Reshaping a minibinder against a Stentor DUF1279 protein

The target was a DUF1279 domain-containing protein from Stentor coeruleus: MASLFENWKKHLEEIGIDKNQIIKGTFVFTGIASLYVTSLWGLCYVLSPTRYLVNTIKWNYLTKAYENGMMKAKEAKFLQKMPEQYRGRLTLSFGEMLALKVVLAPVGLPFKVWLTVKIMQVTNQR

The starting design was a three-helix minibinder of 63 residues: SVDEAEELYAYGNEDAYFIYLLIEIVRDEIEEDPDDEEDYEILRILEEIYDFLVDLYNFIFNN

Computed backbone of the complex, before any changes:
């Protein structure tokens, strides 16, 4: 059975990644990924969507991701340094963001890659 | 390694995983044409970005 890594590598090679633009594409991707994470954390801070989904959709994978994300958030020392009045909300939302990011990765990563390619196509056309 | 990259994906660092895919593509190109010095500079830059993303993630969780 082919690994996830080998499937992704074959897909990228089929797209014909242009090595002359790979550095620019990497910076574009990093920017998109930063916006994606920030947006996801903000969403989790406002709405707590991951906890709602765990309680509504009884999907074992989502439940495990939620528990793992909460564990990681409680261990994150930068959150422990936050003012006590915000620490609880920030910790919960960060854990929810981590869980959702993991669950959505099979869709989120292709989306970020697709968007990177589109931006490169637009910015390289004059 | 591939196993390391798949662990990054599973731990929520799929962005570093993607950079590793690009690194492997460039390494394959170097094997096919080792005289192309541009590929070595591209590889160096990608490895720096990969190391940064891995270190950032470890800093966040191990700080």

The site was mostly helical. Target residues L4, F5, W8, L12, F29 and L109 formed a hydrophobic surface for the binder's first two helices, with the lysines K9, K101 and K112 alongside. The binder's third helix ran past target I22, I23 and T26 and ended near F94 and L98. All the structures and outcomes described here were predicted by computer, and none was measured in an experiment.

Each candidate was made from the working design, meaning the best design up to that point, and compared with it.

With F18E/I45V, the binder was predicted to grip the target worse than the starting design did. Binder F18, in the second helix, had rested against target L12, F29 and V113, while I45, in the third, had touched target I23. The candidate could not be placed reliably, so its new contacts were unknown. Putting a charged glutamate among hydrophobic side chains is usually costly, though the shorter valine may have contributed too.

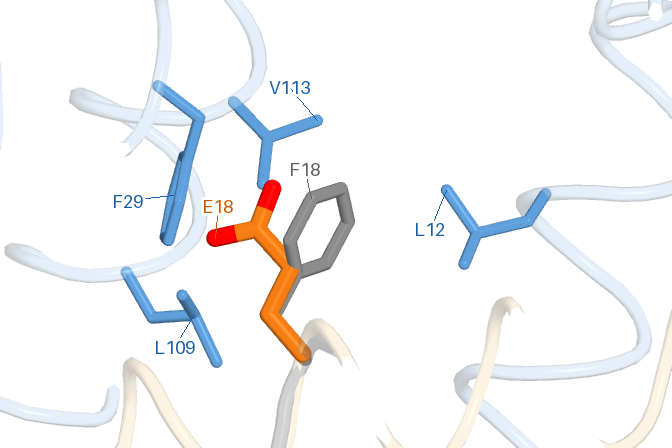
F18E laid onto the earlier design's pose, with the old side chain in gray, the new one in orange, and target L12, F29, L109 and V113 in blue. Each close-up shows one of several predicted models, with close polar atoms joined by dashes; some don't hold up in repeat predictions, and the text doesn't count them.

According to the prediction, N13Q made the binder no better or worse at holding the target. This position lay in the loop between the first two helices, where asparagine and the longer glutamine both only grazed target K101. Elsewhere, binder D15 gained a salt bridge to K101 and binder E6 lost a hydrogen bond to target S3. The mutation was not kept.

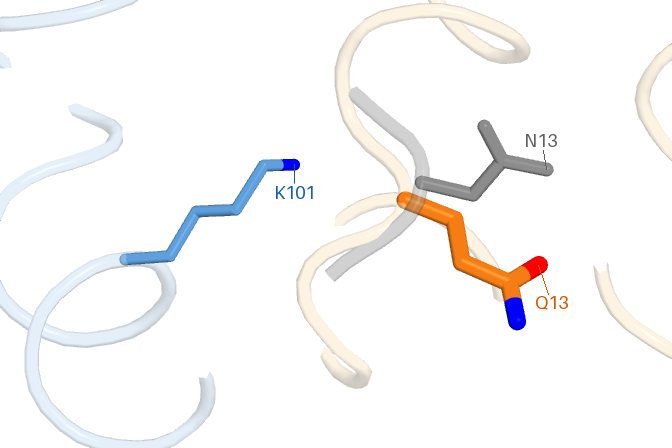
N13Q beside target K101.

The next candidate carried E14M/L46Y, and its predicted affinity was lower than the working design's. Binder E14, at the start of the second helix, had formed salt bridges with target K101 and K112, and L46, in the third, had lain against target I22 and T26. No dependable model of the new complex emerged. Methionine cannot pair with lysine's charge, and tyrosine needs more room than leucine, so either mutation could have been responsible.

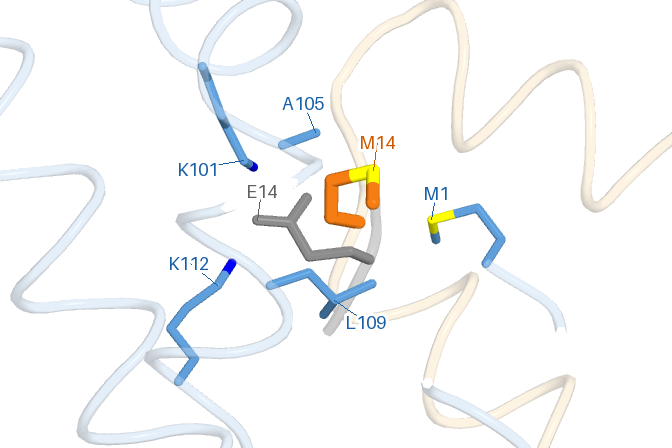
E14M with target M1, K101, A105, L109 and K112.

Put simply, L21V was predicted to make the binder stick more tightly. From the middle of the second helix, valine touched the same target residues as leucine had: F5, W8, K9 and L12. The smaller side chain may have let the helix settle differently, since binder D15 gained a salt bridge to target K101 and binder E14 reached target A105. Binder Y11 also picked up a hydrogen bond to target K72. This candidate became the working design.

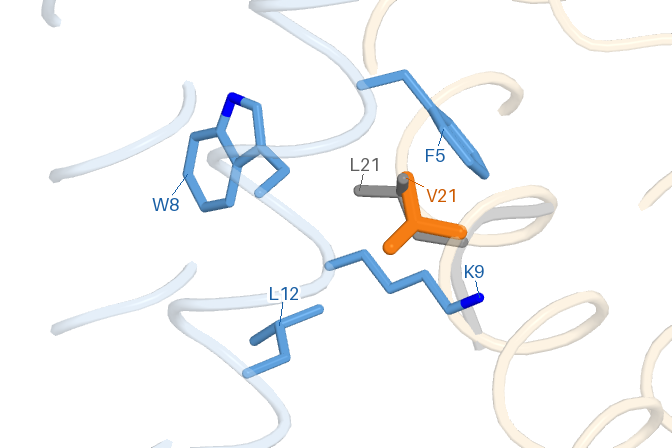
L21V among target F5, W8, K9 and L12.

Against that working design, I25L likely tied on predicted binding. One helical turn beyond position 21, isoleucine and leucine both met target K9, L12 and E13, suggesting that this spot accepted either branching pattern. Binder E29 gained a salt bridge to target K19, while binder Y11 lost contact with target K72. Isoleucine stayed.

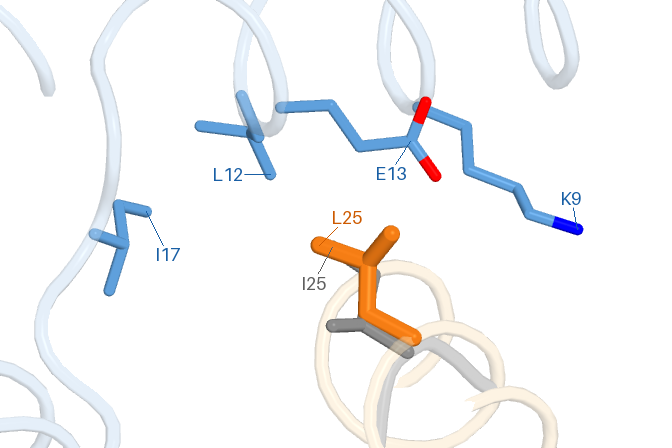
I25L with target K9, L12, E13 and I17.

D28E versus the working design was a draw in computed binding. Binder D28, late in the second helix, had paired with target K9 while sitting close to the negatively charged target E13. The longer glutamate added some packing against K9 but kept both the attraction and the repulsion, which may be why little changed. It was not carried forward.

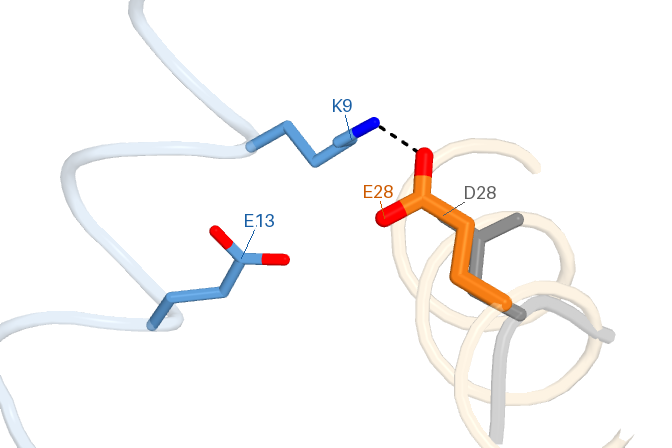
D28E near target K9 and E13.

With Y17F/D39Q, the modelled binder gripped the target far better. In the second helix, Y17 had touched target L4, W8 and L109 and hydrogen-bonded to the backbone of L4 and F5. Phenylalanine gave up those bonds, kept the packing and added target F5, while binder E6 now bonded to the backbone of L4. In the third helix, Q39 rested against target K19, where aspartate had made a salt bridge. A plain ring may have suited the hydrophobic cluster better, but the mutations were not tested separately. Both entered the working design.

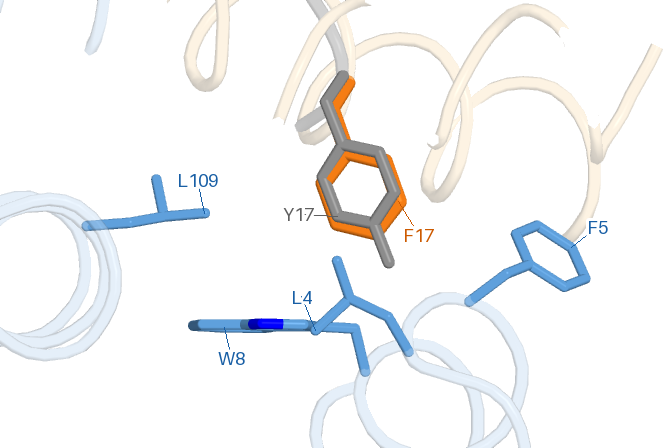
Y17F among target L4, F5, W8 and L109.

The prediction for Y9F was that the binder held the target about as well as before. This first-helix ring still lay against target L4, A105 and L109, and it added P106. The hydroxyl therefore seemed dispensable, but removing it offered no clear benefit, and tyrosine stayed.

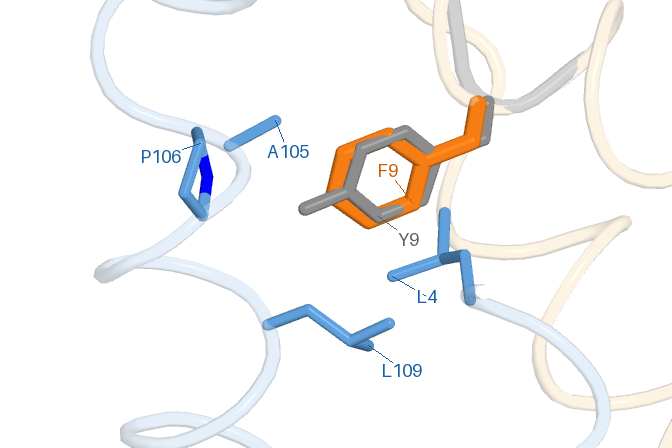
Y9F with target L4, A105, P106 and L109.

Then came A10W/I42F, which sharply lowered the predicted affinity. In the first helix, A10 had only brushed target V102, whereas tryptophan pressed against target Y61, K64 and V102. In the third helix, F42 kept target I23 but exchanged I22 for K19 and N20. Meanwhile, binder Y9 and F17 both lost target L109. The added bulk may have won contacts at the edges by disturbing those at the center, and the pair was dropped.

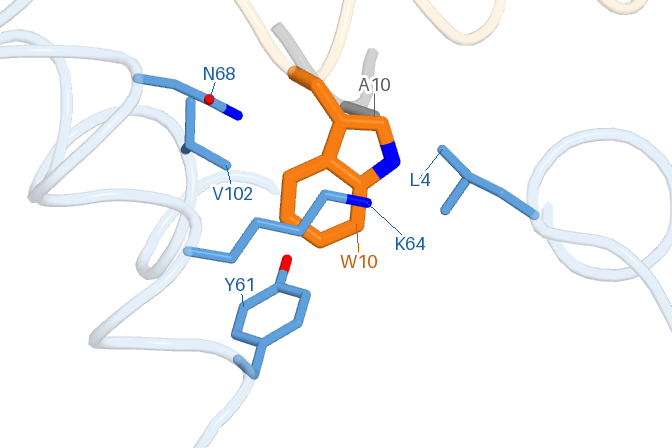
A10W with target L4, Y61, K64, N68 and V102.

In short, N13D/I42L was expected to make the binder stick far less tightly. The loop aspartate grazed target K101 as asparagine had, and L42 touched target I22 and I23 as isoleucine had. The contacts did not explain so large a loss. Neither mutation was kept.

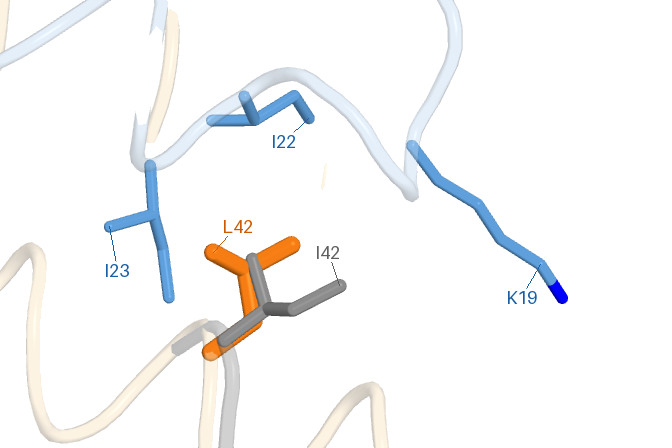
I42L beside target K19, I22 and I23.

Against the working design, E14Y likely lost on predicted binding, and by a wide margin. The glutamate had bridged target K101 and K112 while lying against A105 and L109. The tyrosine candidate had no trustworthy bound structure, but this time position 14 had changed alone. Together with the earlier methionine candidate, it suggested that the two lysines favored a negative charge over a neutral side chain.

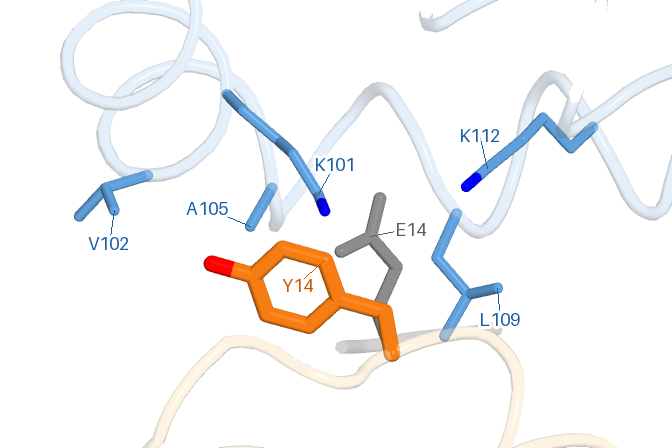
E14Y with target K101, V102, A105, L109 and K112.

Between F17M/L22F and the working design, the predicted binding advantage went heavily to the working design. Methionine at 17 kept target L4 and F5 but lost W8 and L109. Farther along the second helix, F22 made fuller contact with target L12 and I17, which leucine had only skimmed. A flexible chain probably could not replace a ring spanning the hydrophobic cluster, although the extra bulk at 22 could also have hurt.

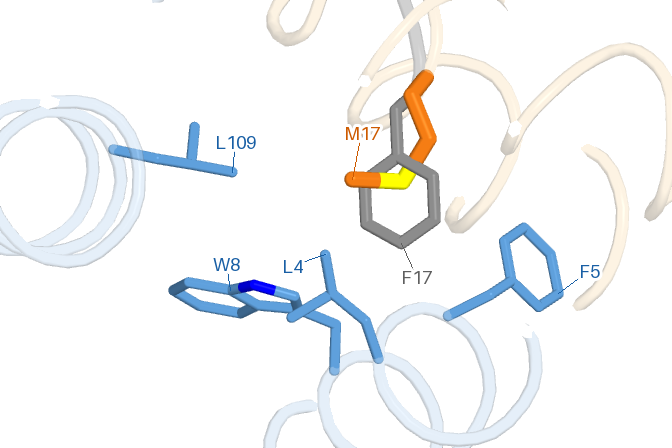
F17M among target L4, F5, W8 and L109.

With V2G/Y20K, the binder was predicted to take a better grip. Both positions faced target F5. Glycine, near the start of the first helix, largely let go of it, while lysine in the second helix kept the contact, presumably through its hydrocarbon stem. Binder A5 now reached target F5 and binder I19 reached target F29, although binder V21 lost target L12. Less bulk around F5 may have allowed a closer fit. The two mutations joined the working design together.

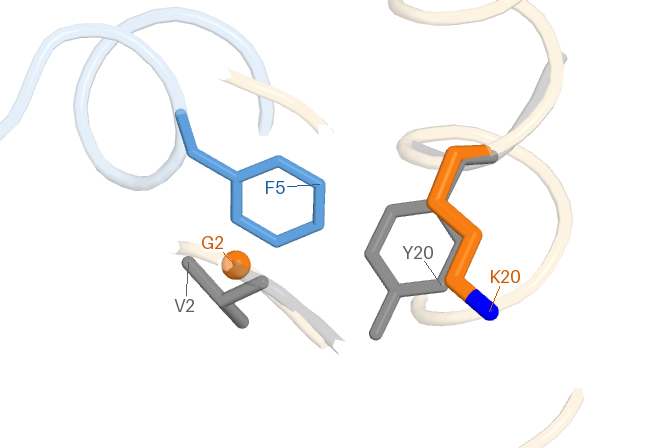
Y20K and V2G around target F5.

According to the model, K20Y/V21L made the binder worse at holding the target. This candidate restored two starting residues. Y20 touched target F5 as lysine had, and L21 added target L12 to valine's contacts, but binder I19 lost target F29. The result fitted the idea that bulk here hindered the seating of the second helix, without showing how much each position mattered. K20 and V21 stayed.

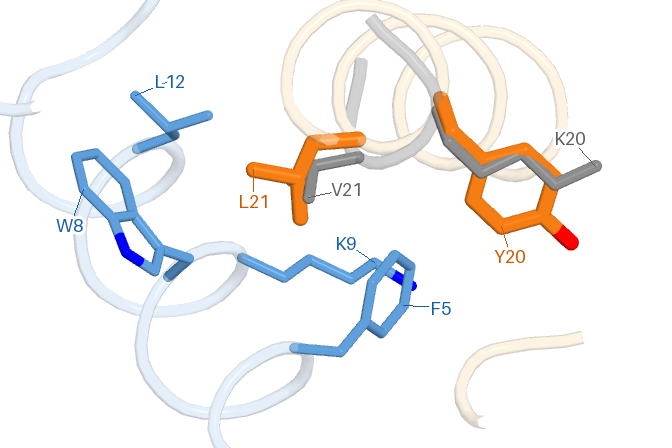
V21L and K20Y with target F5, W8, K9 and L12.

Another candidate combined Y9I/F61L, and its computed affinity fell far below the working design's. Binder Y9 had touched target L4, A105 and L109 and hydrogen-bonded to the backbone of A105, but isoleucine reached only L4. Near the end of the third helix, binder F61 had met target K72, F94 and L98, but leucine retained only K72. Both replacements apparently lacked the reach of the rings, and the loss could not be assigned to either alone.

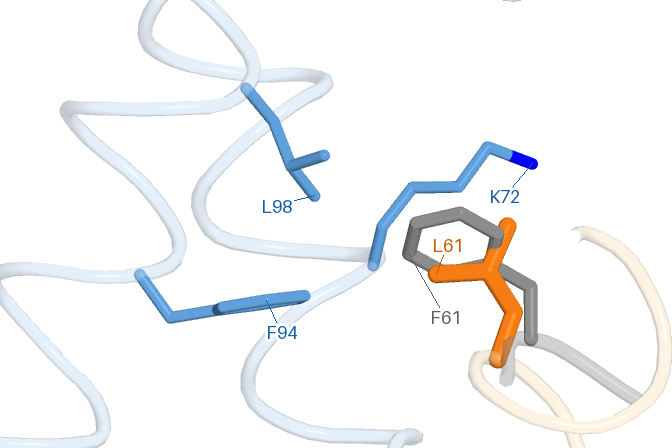
F61L with target K72, F94 and L98.

Put simply, Y11I/I49V made the binder stick more tightly in the prediction. At the end of the first helix, Y11 had made a backbone hydrogen bond to target K72, whereas isoleucine only brushed target L98 and V102. In the third helix, shortening I49 to valine kept target T26 and released F27. These thinner contacts offered no clear reason for the gain. Both mutations were kept.

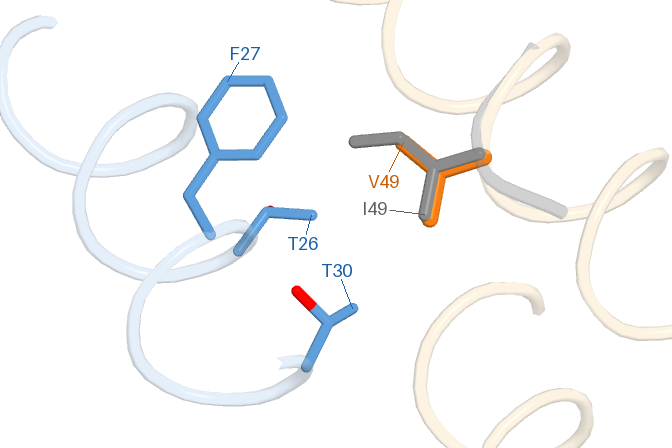
I49V beside target T26, F27 and T30.

The best design overall carried V2G/Y11I/Y17F/Y20K/L21V/D39Q/I49V. Its interface was modelled with confidence, and it was predicted to bind far better than the starting design.

Its sequence was: SGDEAEELYAIGNEDAFFIKVLIEIVRDEIEEDPDDEEQYEILRILEEVYDFLVDLYNFIFNN

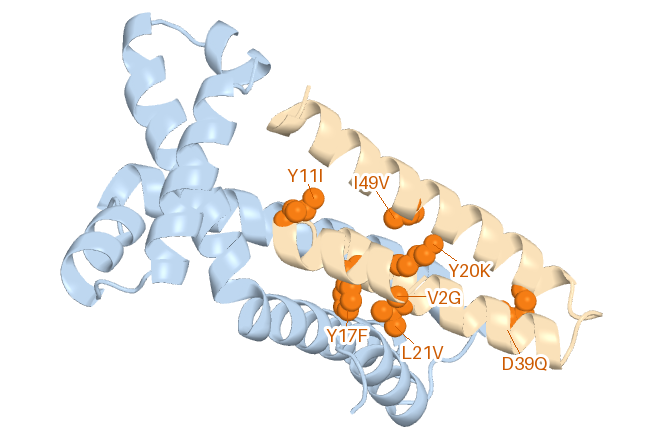
The whole final complex, with the target in pale blue, the binder in pale orange and the side chains that differ from the start as orange spheres.

For this target, the predictions favored an interface built on aromatic rings. Binder F17 covered target L4, F5, W8 and L109, and binder F18 covered target L12, F29, L109 and V113. Tyrosine or phenylalanine served at binder position 9, and binder F61 reached target F94 and L98. Beside the rings, the predictions favored glutamate at binder position 14, paired with target K101 and K112 and joined by binder D15. Either acidic residue worked at position 28, opposite target K9.

Around those anchors, the predictions favored modest side chains: valine over leucine at binder position 21, isoleucine or leucine at 25, and G2 with K20 near target F5. I11 and V49 were favored as a pair, and Q39 was tested only alongside F17. The predictions argued against losing the charge at 14, and against candidates that replaced a ring at 9, 17, 18 or 61 with a nonaromatic side chain, added bulk at 10, 22 or 46, or altered I42. Apart from position 14, those warnings came from paired mutations, so they apply less certainly to any single residue.